Researcher: The target is an AraC family transcriptional regulator, possibly just one domain: MPGSLAPHHLQQALELLLDNRDTPMAIIEIALACNLTRSHFSRAFKLSTGLSPLAWRLKARLEKAKKLLATSLSLTEVGLEAGFCDQSHFTKTFTRLAGMTPKAWRAEQVNGSSQSPY

The starting binder is: MSIEEQIREEATRAYREFRRENADGGPVSVFDFFSFFEDEADSNELEPLFADDRLVEQILVDVFDYFN

The two are predicted to dock like this:
């Protein structure tokens, strides 16, 4: 489609954006992999996903953190494993985006979502 | 001026413009700010500031939080 990423480039971009903790690719590197300038890639990515590349990556890190909070990892480990630079940044960002602290989120999962047998 | 300080200065400028464009008082999200900043940075040829995407992410969240 004009302006959006081809499906195979979109799949490739999403895979590259999902955190490879040791060496996450910069957006410009992902754009180059699609044979696009950063500018063109960012626009096409936003048309395809509704979010700019950095916004999408942040959202993906949040979702990964939510999954990791269901495990026994410490809050420090959750933040680092989800790709945040330190626990302070993780806690601030998560609280802003999820509306509660990571600690509260973890506690809510134990008691929270419907446990109704119905 | 350090790279971090340059990113923070540009992010602050972008946030003020973002709010002017959203001055009608509707709720705004950090994701909308990120998308706005990336568009503004592209238009202003700020590509060198994106060398460390984690630093950019941290600063954008910090700027959003400072104003909110």
């Amino acid at each position: 489609m004009p302006g959006s990423l081809a499906p195979h480039h979109l799949q490739q971009a999403l895979e590259l954006l999902l955190d490879n903790r040791d060496t996450p690719m910069a957006i410009i590197e992902i754009a180059l992999a699609c044979n696009l300038t950063r500018s063109h890639f960012s626009r096409a990515f936003k048309l395809s996903t509704g979010l700019s590349p950095l916004a999408w990556r942040l959202k993906a890190r949040l979702e990964k953190a939510k999954k990791l909070l269901a495990t026994s990892l410490s809050l420090t480990e959750v933040g680092l494993e989800a790709g945040f630079c330190d626990q302070s940044h993780f806690t601030k960002t998560f609280t802003r985006l999820a509306g509660m602290t990571p600690k509260a989120w973890r506690a809510e999962q134990v008691n929270g979502s419907s446990q109704s047998p119905y | 001026m350090s790279i971090e300080e340059q990113i923070r200065e540009e992010a602050t400028r972008a946030y003020r413009e973002f709010r002017r464009e959203n001055a009608d008082g509707g709720p705004v999200s950090v994701f909308d700010f990120f998308s706005f900043f990336e568009d503004e940075a592209d238009s202003n040829e700020l590509e060198p500031l994106f060398a460390d995407d984690r630093l950019v992410e941290q600063i954008l969240v910090d700027v959003f939080d400072y104003f909110n």

Where do they meet?

Modeller: The binder's second and fourth helices cover a hydrophobic patch around the target's Leu54, Ala55, Leu58 and Leu97, bordered by positive residues including Arg38, Arg57, Arg61 and Arg96. All structures and binding effects here come from computation, with nothing measured.

Researcher: How is binding affected by V30L with D65N?

Modeller: Positively, in the prediction, so this variant becomes the current lead. Val30 touches only the target's Leu97, while the longer leucine also reaches Leu58 and Arg96. Asn65 trades a salt bridge with target Arg96 for a hydrogen bond. Either substitution could be responsible.

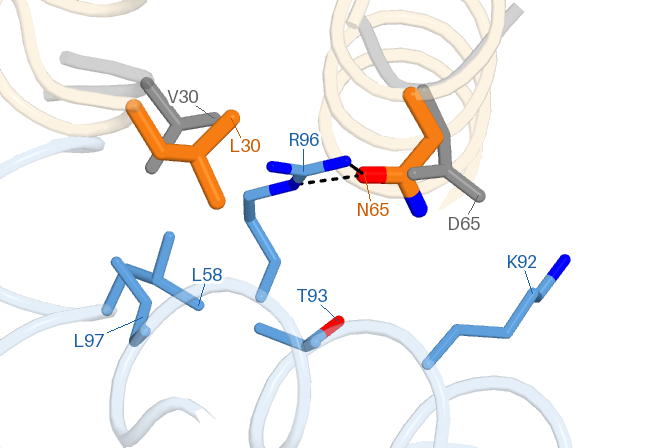
V30L and D65N by target Leu58, Arg96 and Leu97, with old side chains gray, new ones orange and target residues blue. The close-ups each come from a single predicted structure, whose polar contacts are dashed; the text counts only contacts that most of the models share.

Researcher: True or false: with S35W and E38Y, the binder no longer binds as well as the current lead.

Modeller: True; predicted binding is far weaker. Ser35 and Glu38 both hydrogen-bond to the target's Ser52, and Glu38 also engages Arg38 and the Leu54 backbone. Two bulky rings may disrupt this network, but the variant has no reliable pose to inspect.

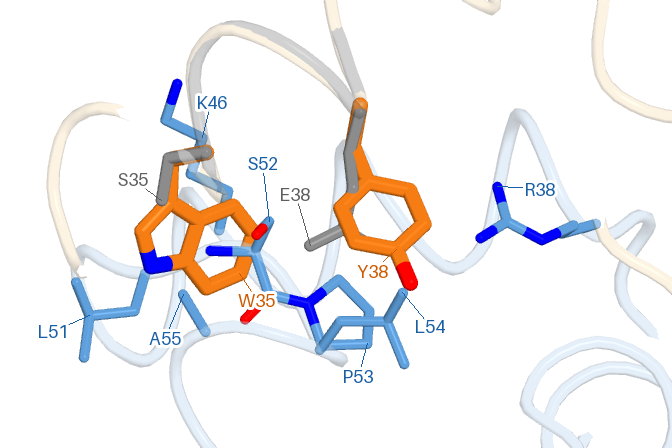
S35W and E38Y, overlaid on the earlier pose, near target Arg38, Ser52 and Leu54.

Researcher: Should D42L go into affinity maturation?

Modeller: Yes; predicted binding improves greatly, and this becomes the current lead. Asp42 forms a salt bridge with the target's Arg38 and touches Ser39, whereas leucine packs against both. Covering the arginine's hydrocarbon stem apparently pays more here than pairing with its charge.

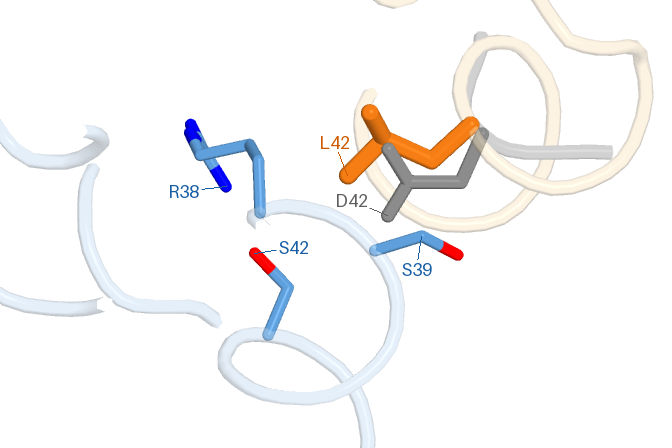
D42L beside target Arg38 and Ser39.

Researcher: F34M with R54E: good idea or bad for binding?

Modeller: Good; predicted affinity rises, and both join the current lead. Met34 keeps phenylalanine's contacts with the target's Leu54, Ala55 and Leu58. The binder's Arg54 rests on target Cys85, while glutamate forms salt bridges with Arg57 and Arg61. That charge match is a plausible cause, though neither substitution appears alone.

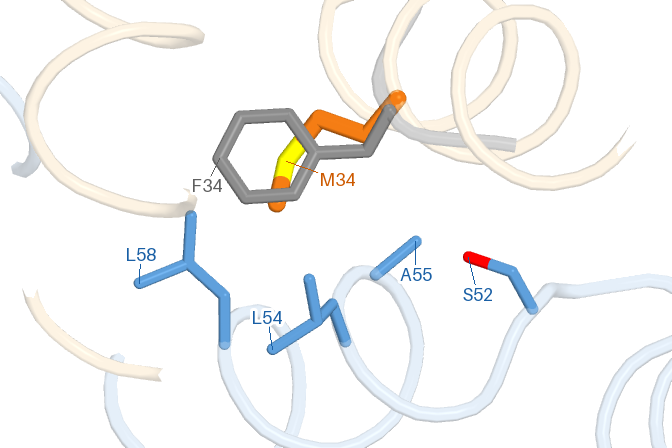
F34M against target Leu54, Ala55 and Leu58.

Researcher: What do E38S and D53Y do to binding?

Modeller: They weaken it sharply in the model, so both are dropped. Of Glu38's contacts, serine keeps only a hydrogen bond to the target's Ser52. Tyr53 adds packing on target Arg57 and a hydrogen bond to Arg38, but loses Asp53's bond to the Ile27 backbone. Both lose backbone anchors, which probably matters.

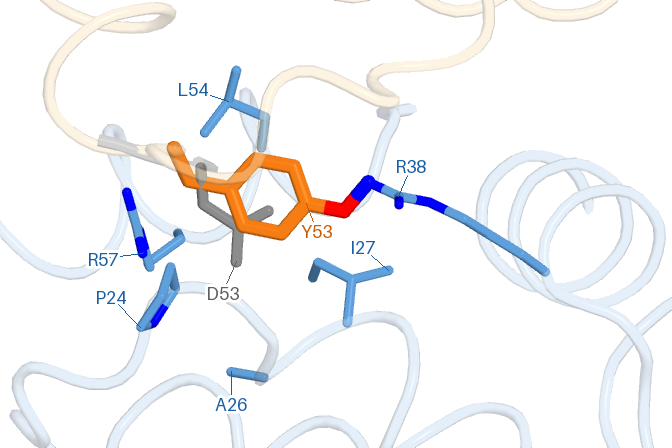
D53Y among target Ile27, Arg38, Leu54 and Arg57.

Researcher: True or false: F50D with E57N binds less well than the current lead.

Modeller: True, by a wide predicted margin. Asp50 gains a salt bridge to the target's Arg38 but gives up phenylalanine's packing on Leu54. Glu57 pairs with target Arg61, hydrogen-bonds to His89 and packs on Leu58; the shorter, neutral asparagine merely grazes His89.

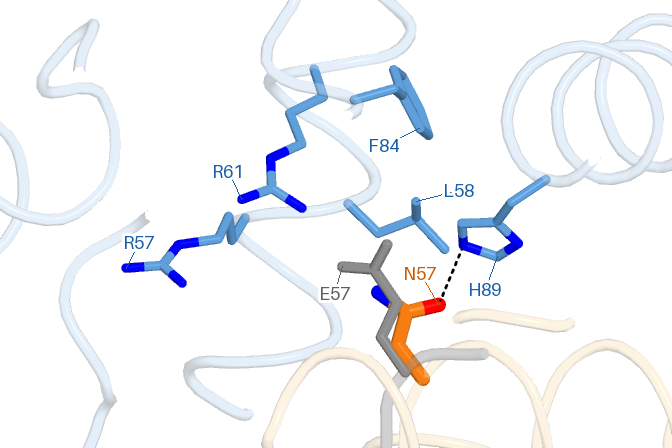
E57N near target Leu58, Arg61 and His89.

Researcher: Do L42V and N65S belong in affinity maturation?

Modeller: No; they are predicted to undermine binding. Val42 still touches the target's Ser39 but loses leucine's contact with Arg38, and Ser65 loses the hydrogen bond to target Arg96. Both seem too short for their partners.

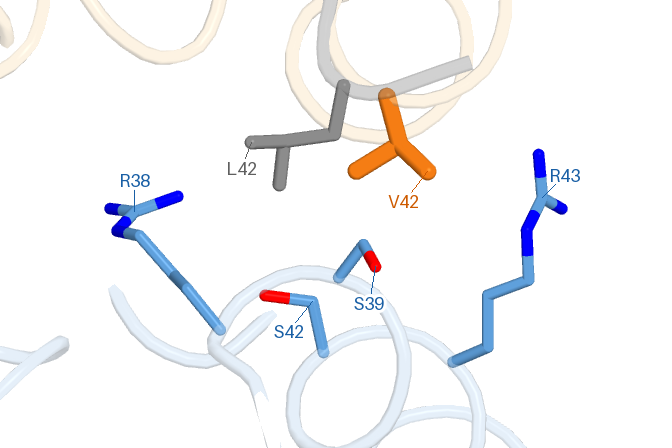
L42V beside target Arg38 and Ser39.

Researcher: Is L30F with E57R a good idea?

Modeller: A bad one; predicted affinity plunges. Leu30 has only light contacts in the current lead, and phenylalanine packs on the target's Leu58 and Leu97. Arg57 hydrogen-bonds to target Thr93 but loses glutamate's links to Arg61 and His89. I suspect the positive charge, among the target's arginines, outweighs any added packing.

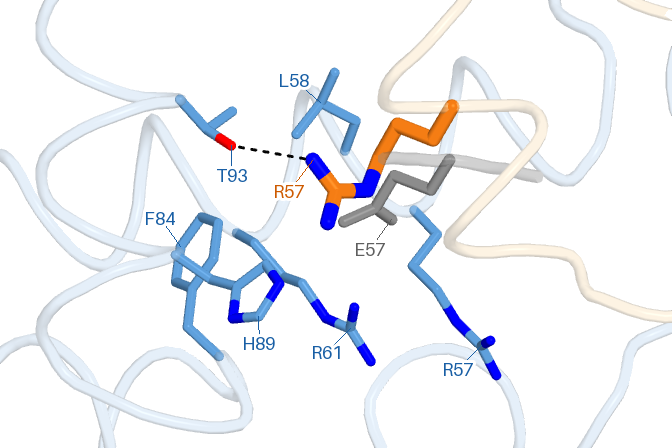
E57R among target Arg57, Arg61, His89 and Thr93.

Researcher: How does binding respond to E38H with E57D?

Modeller: Very negatively, by prediction. His38 keeps the hydrogen bond to the target's Ser52, but loses the Arg38 salt bridge and the bond to Leu54's backbone. Asp57 retains its charge yet no longer engages target Arg61 or His89, suggesting that glutamate's length matters.

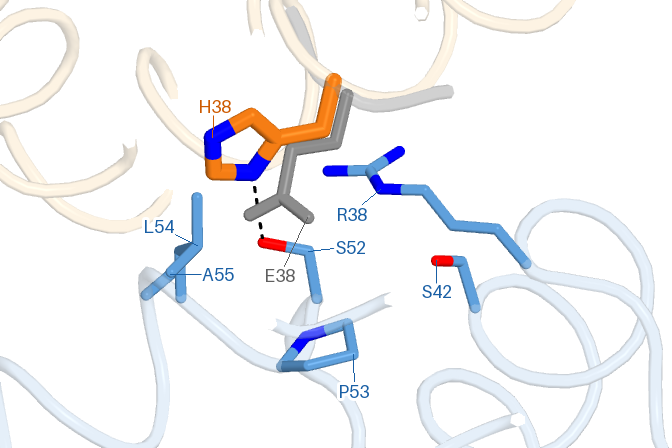
E38H near target Arg38, Ser52 and Leu54.

Researcher: True or false: F31V with S35Y falls short of the current lead.

Modeller: True; modelled binding is weaker. Phe31 spans the target's Ala55, Leu58, Lys59, Leu62 and Leu97, while valine touches only Leu51. Tyr35 still packs on target Lys46 and Ser52 but loses serine's hydrogen bonds. Either loss could explain it.

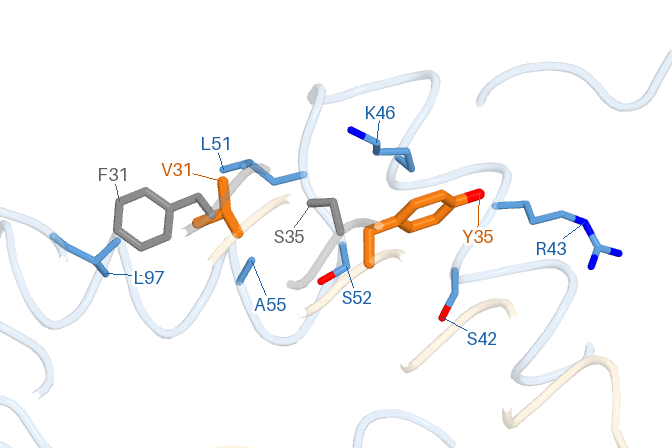
F31V and S35Y near target Lys46, Leu51, Ser52 and Ala55.

Researcher: Should E38Y with N65Y go forward?

Modeller: No; predicted binding drops. Tyr38 packs on the target's Ser42, Ser52 and Leu54 and hydrogen-bonds to Arg38, but glutamate's salt bridge and other hydrogen bonds are gone. Tyr65 exchanges its hydrogen bond to target Arg96 for packing on Arg96 and Leu97. Bulk seems a poor replacement for these polar links.

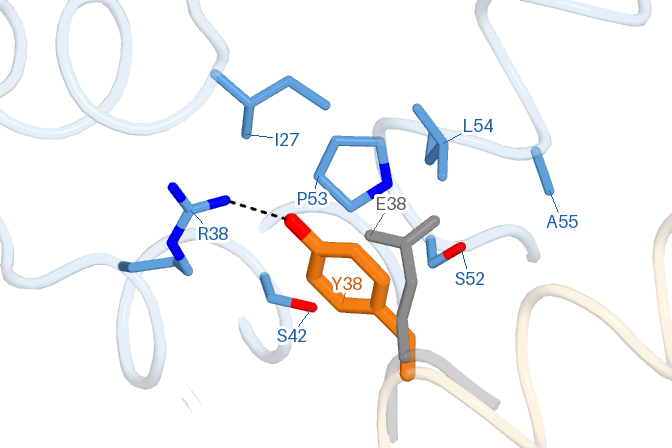
E38Y among target Arg38, Ser42, Ser52 and Leu54.

Researcher: E38M with L42I: good or bad?

Modeller: Bad; computed affinity falls. Met38 only packs on the target's Ser52, with none of glutamate's polar bonds. Ile42 keeps target Ser39 but touches Arg43 instead of Arg38, so both positions release that arginine.

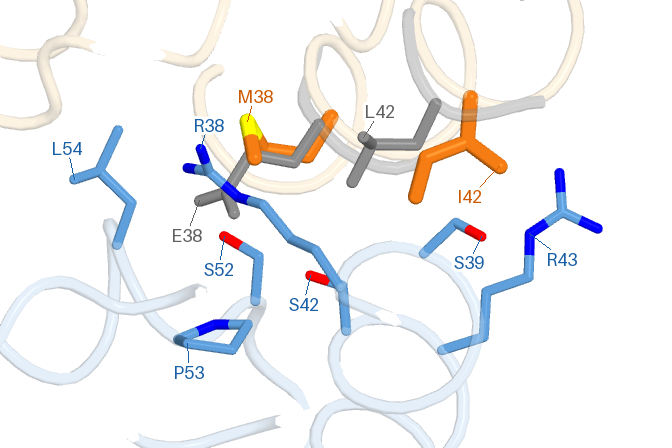
E38M and L42I near target Arg38, Ser39, Arg43 and Ser52.

Researcher: How is binding affected by D53F?

Modeller: It is predicted to suffer badly. Phenylalanine keeps the packing on the target's Ile27 and Leu54 and adds Ala26, but cannot hydrogen-bond to the Ile27 backbone. The binder's Glu38 also loses its salt bridge. As a lone substitution, this strengthens the case for a small polar anchor here.

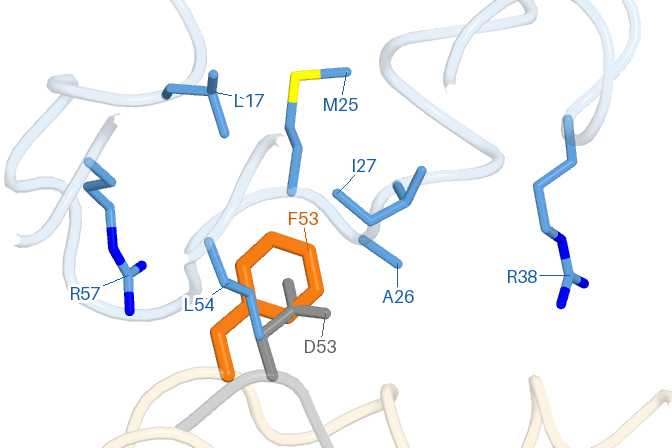
D53F against target Ala26, Ile27 and Leu54.

Researcher: True or false: D32N binds less well than the current lead.

Modeller: False; it is predicted to bind about as well, and the lead stays. Both side chains just brush the target's Leu51, so the charge probably contributes little.

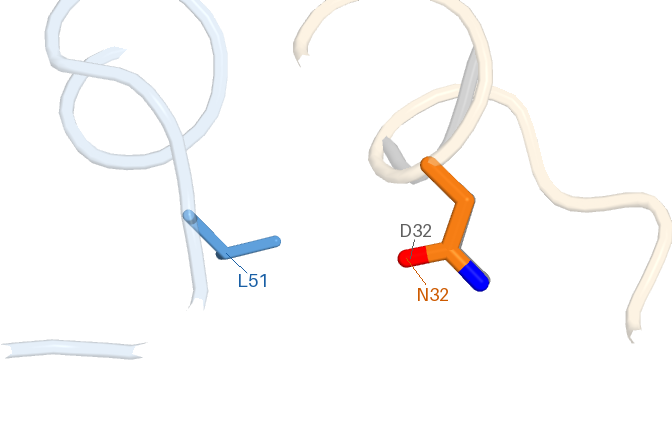
D32N near target Leu51.

Researcher: Are E57P and V61A candidates for affinity maturation?

Modeller: No; they reduce predicted binding. Pro57 loses the links to the target's Arg61 and His89, and may strain its helix. Ala61 touches target Arg96 in place of valine's partners, His89 and Thr93. The binder's Asp62 also loses its salt bridge to target Lys92.

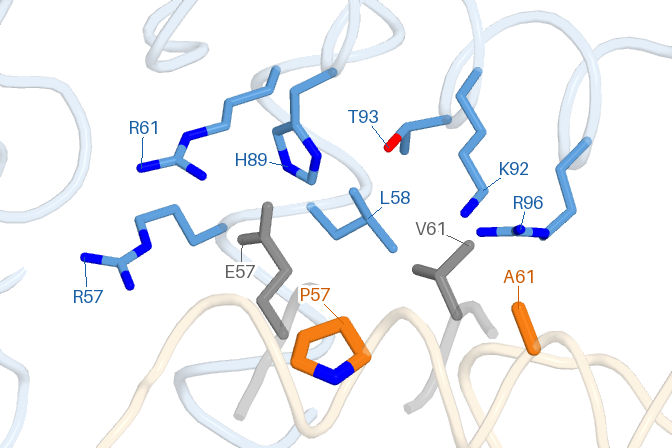
E57P and V61A near target Arg61, His89, Thr93 and Arg96.

Researcher: Q58R with N65D: good idea or bad?

Modeller: Neither; predicted binding holds steady, so they are left out. Arg58 keeps glutamine's packing on the target's His89 and adds a salt bridge to Asp86, while Asp65 restores the one to target Arg96. The contacts don't explain why this brings no gain.

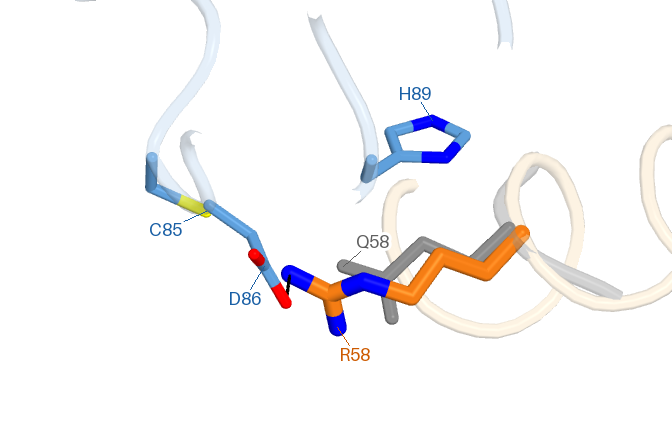
Q58R beside target Asp86 and His89.

Researcher: What about binding with D39E and S43R?

Modeller: It hardly changes in the prediction, and the lead stands. Glu39 forms a salt bridge with the target's Lys46, which aspartate scarcely reaches. Ser43 skims target Arg43, and its replacement finds no stable partner. These positions may be too exposed to matter much.

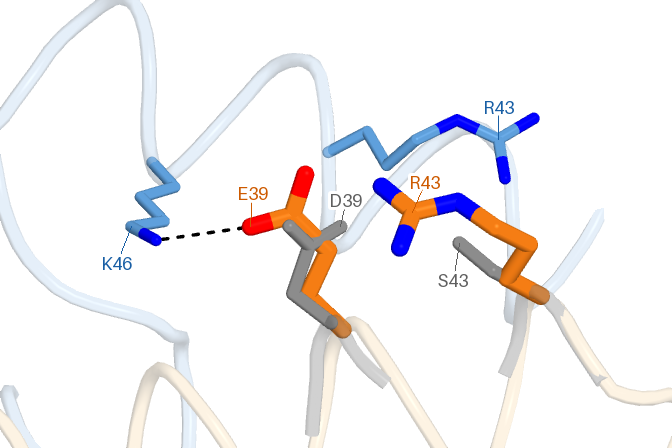
D39E and S43R near target Arg43 and Lys46.

Researcher: Which design is best overall?

Modeller: The one carrying V30L, F34M, D42L, R54E and D65N. It has a confidently modelled interface and far better predicted binding than the start: MSIEEQIREEATRAYREFRRENADGGPVSLFDFMSFFEDEALSNELEPLFADDELVEQILVDVFNYFN

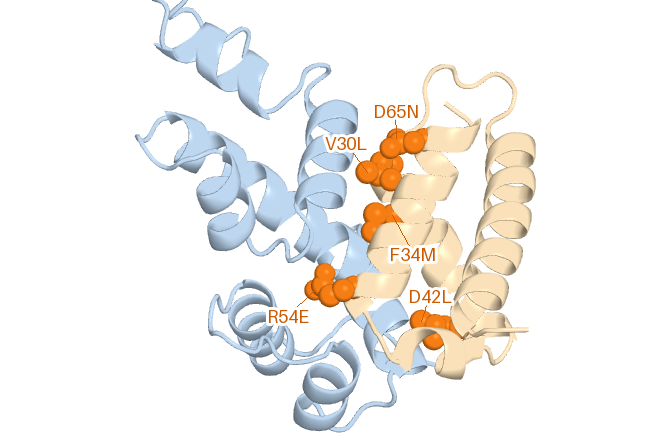
The final complex, with the target pale blue, the binder pale orange and substituted side chains as orange spheres.

Researcher: What does this target want from a binder?

Modeller: The predictions favor hydrophobic side chains over its leucine patch, from the binder's Phe31, Met34 and Phe50, with Val61 packing on target His89 and Thr93. Leucine at binder position 42, against target Arg38, is the clearest single gain.

Around that core, they favor well-placed polar groups: binder Ser35 and Glu38 at target Ser52, Asp53 at the Ile27 backbone, and Glu54 and Glu57 facing the arginines. Binder position 65 seems to accept asparagine or aspartate for target Arg96, and positions 32, 39 and 43 look tolerant.

They argue against aromatic rings at binder positions 35, 38 and 53, shrinking 31 or 42, and replacing Glu38 or Glu57. Most of that evidence comes from paired substitutions, so individual blame remains uncertain.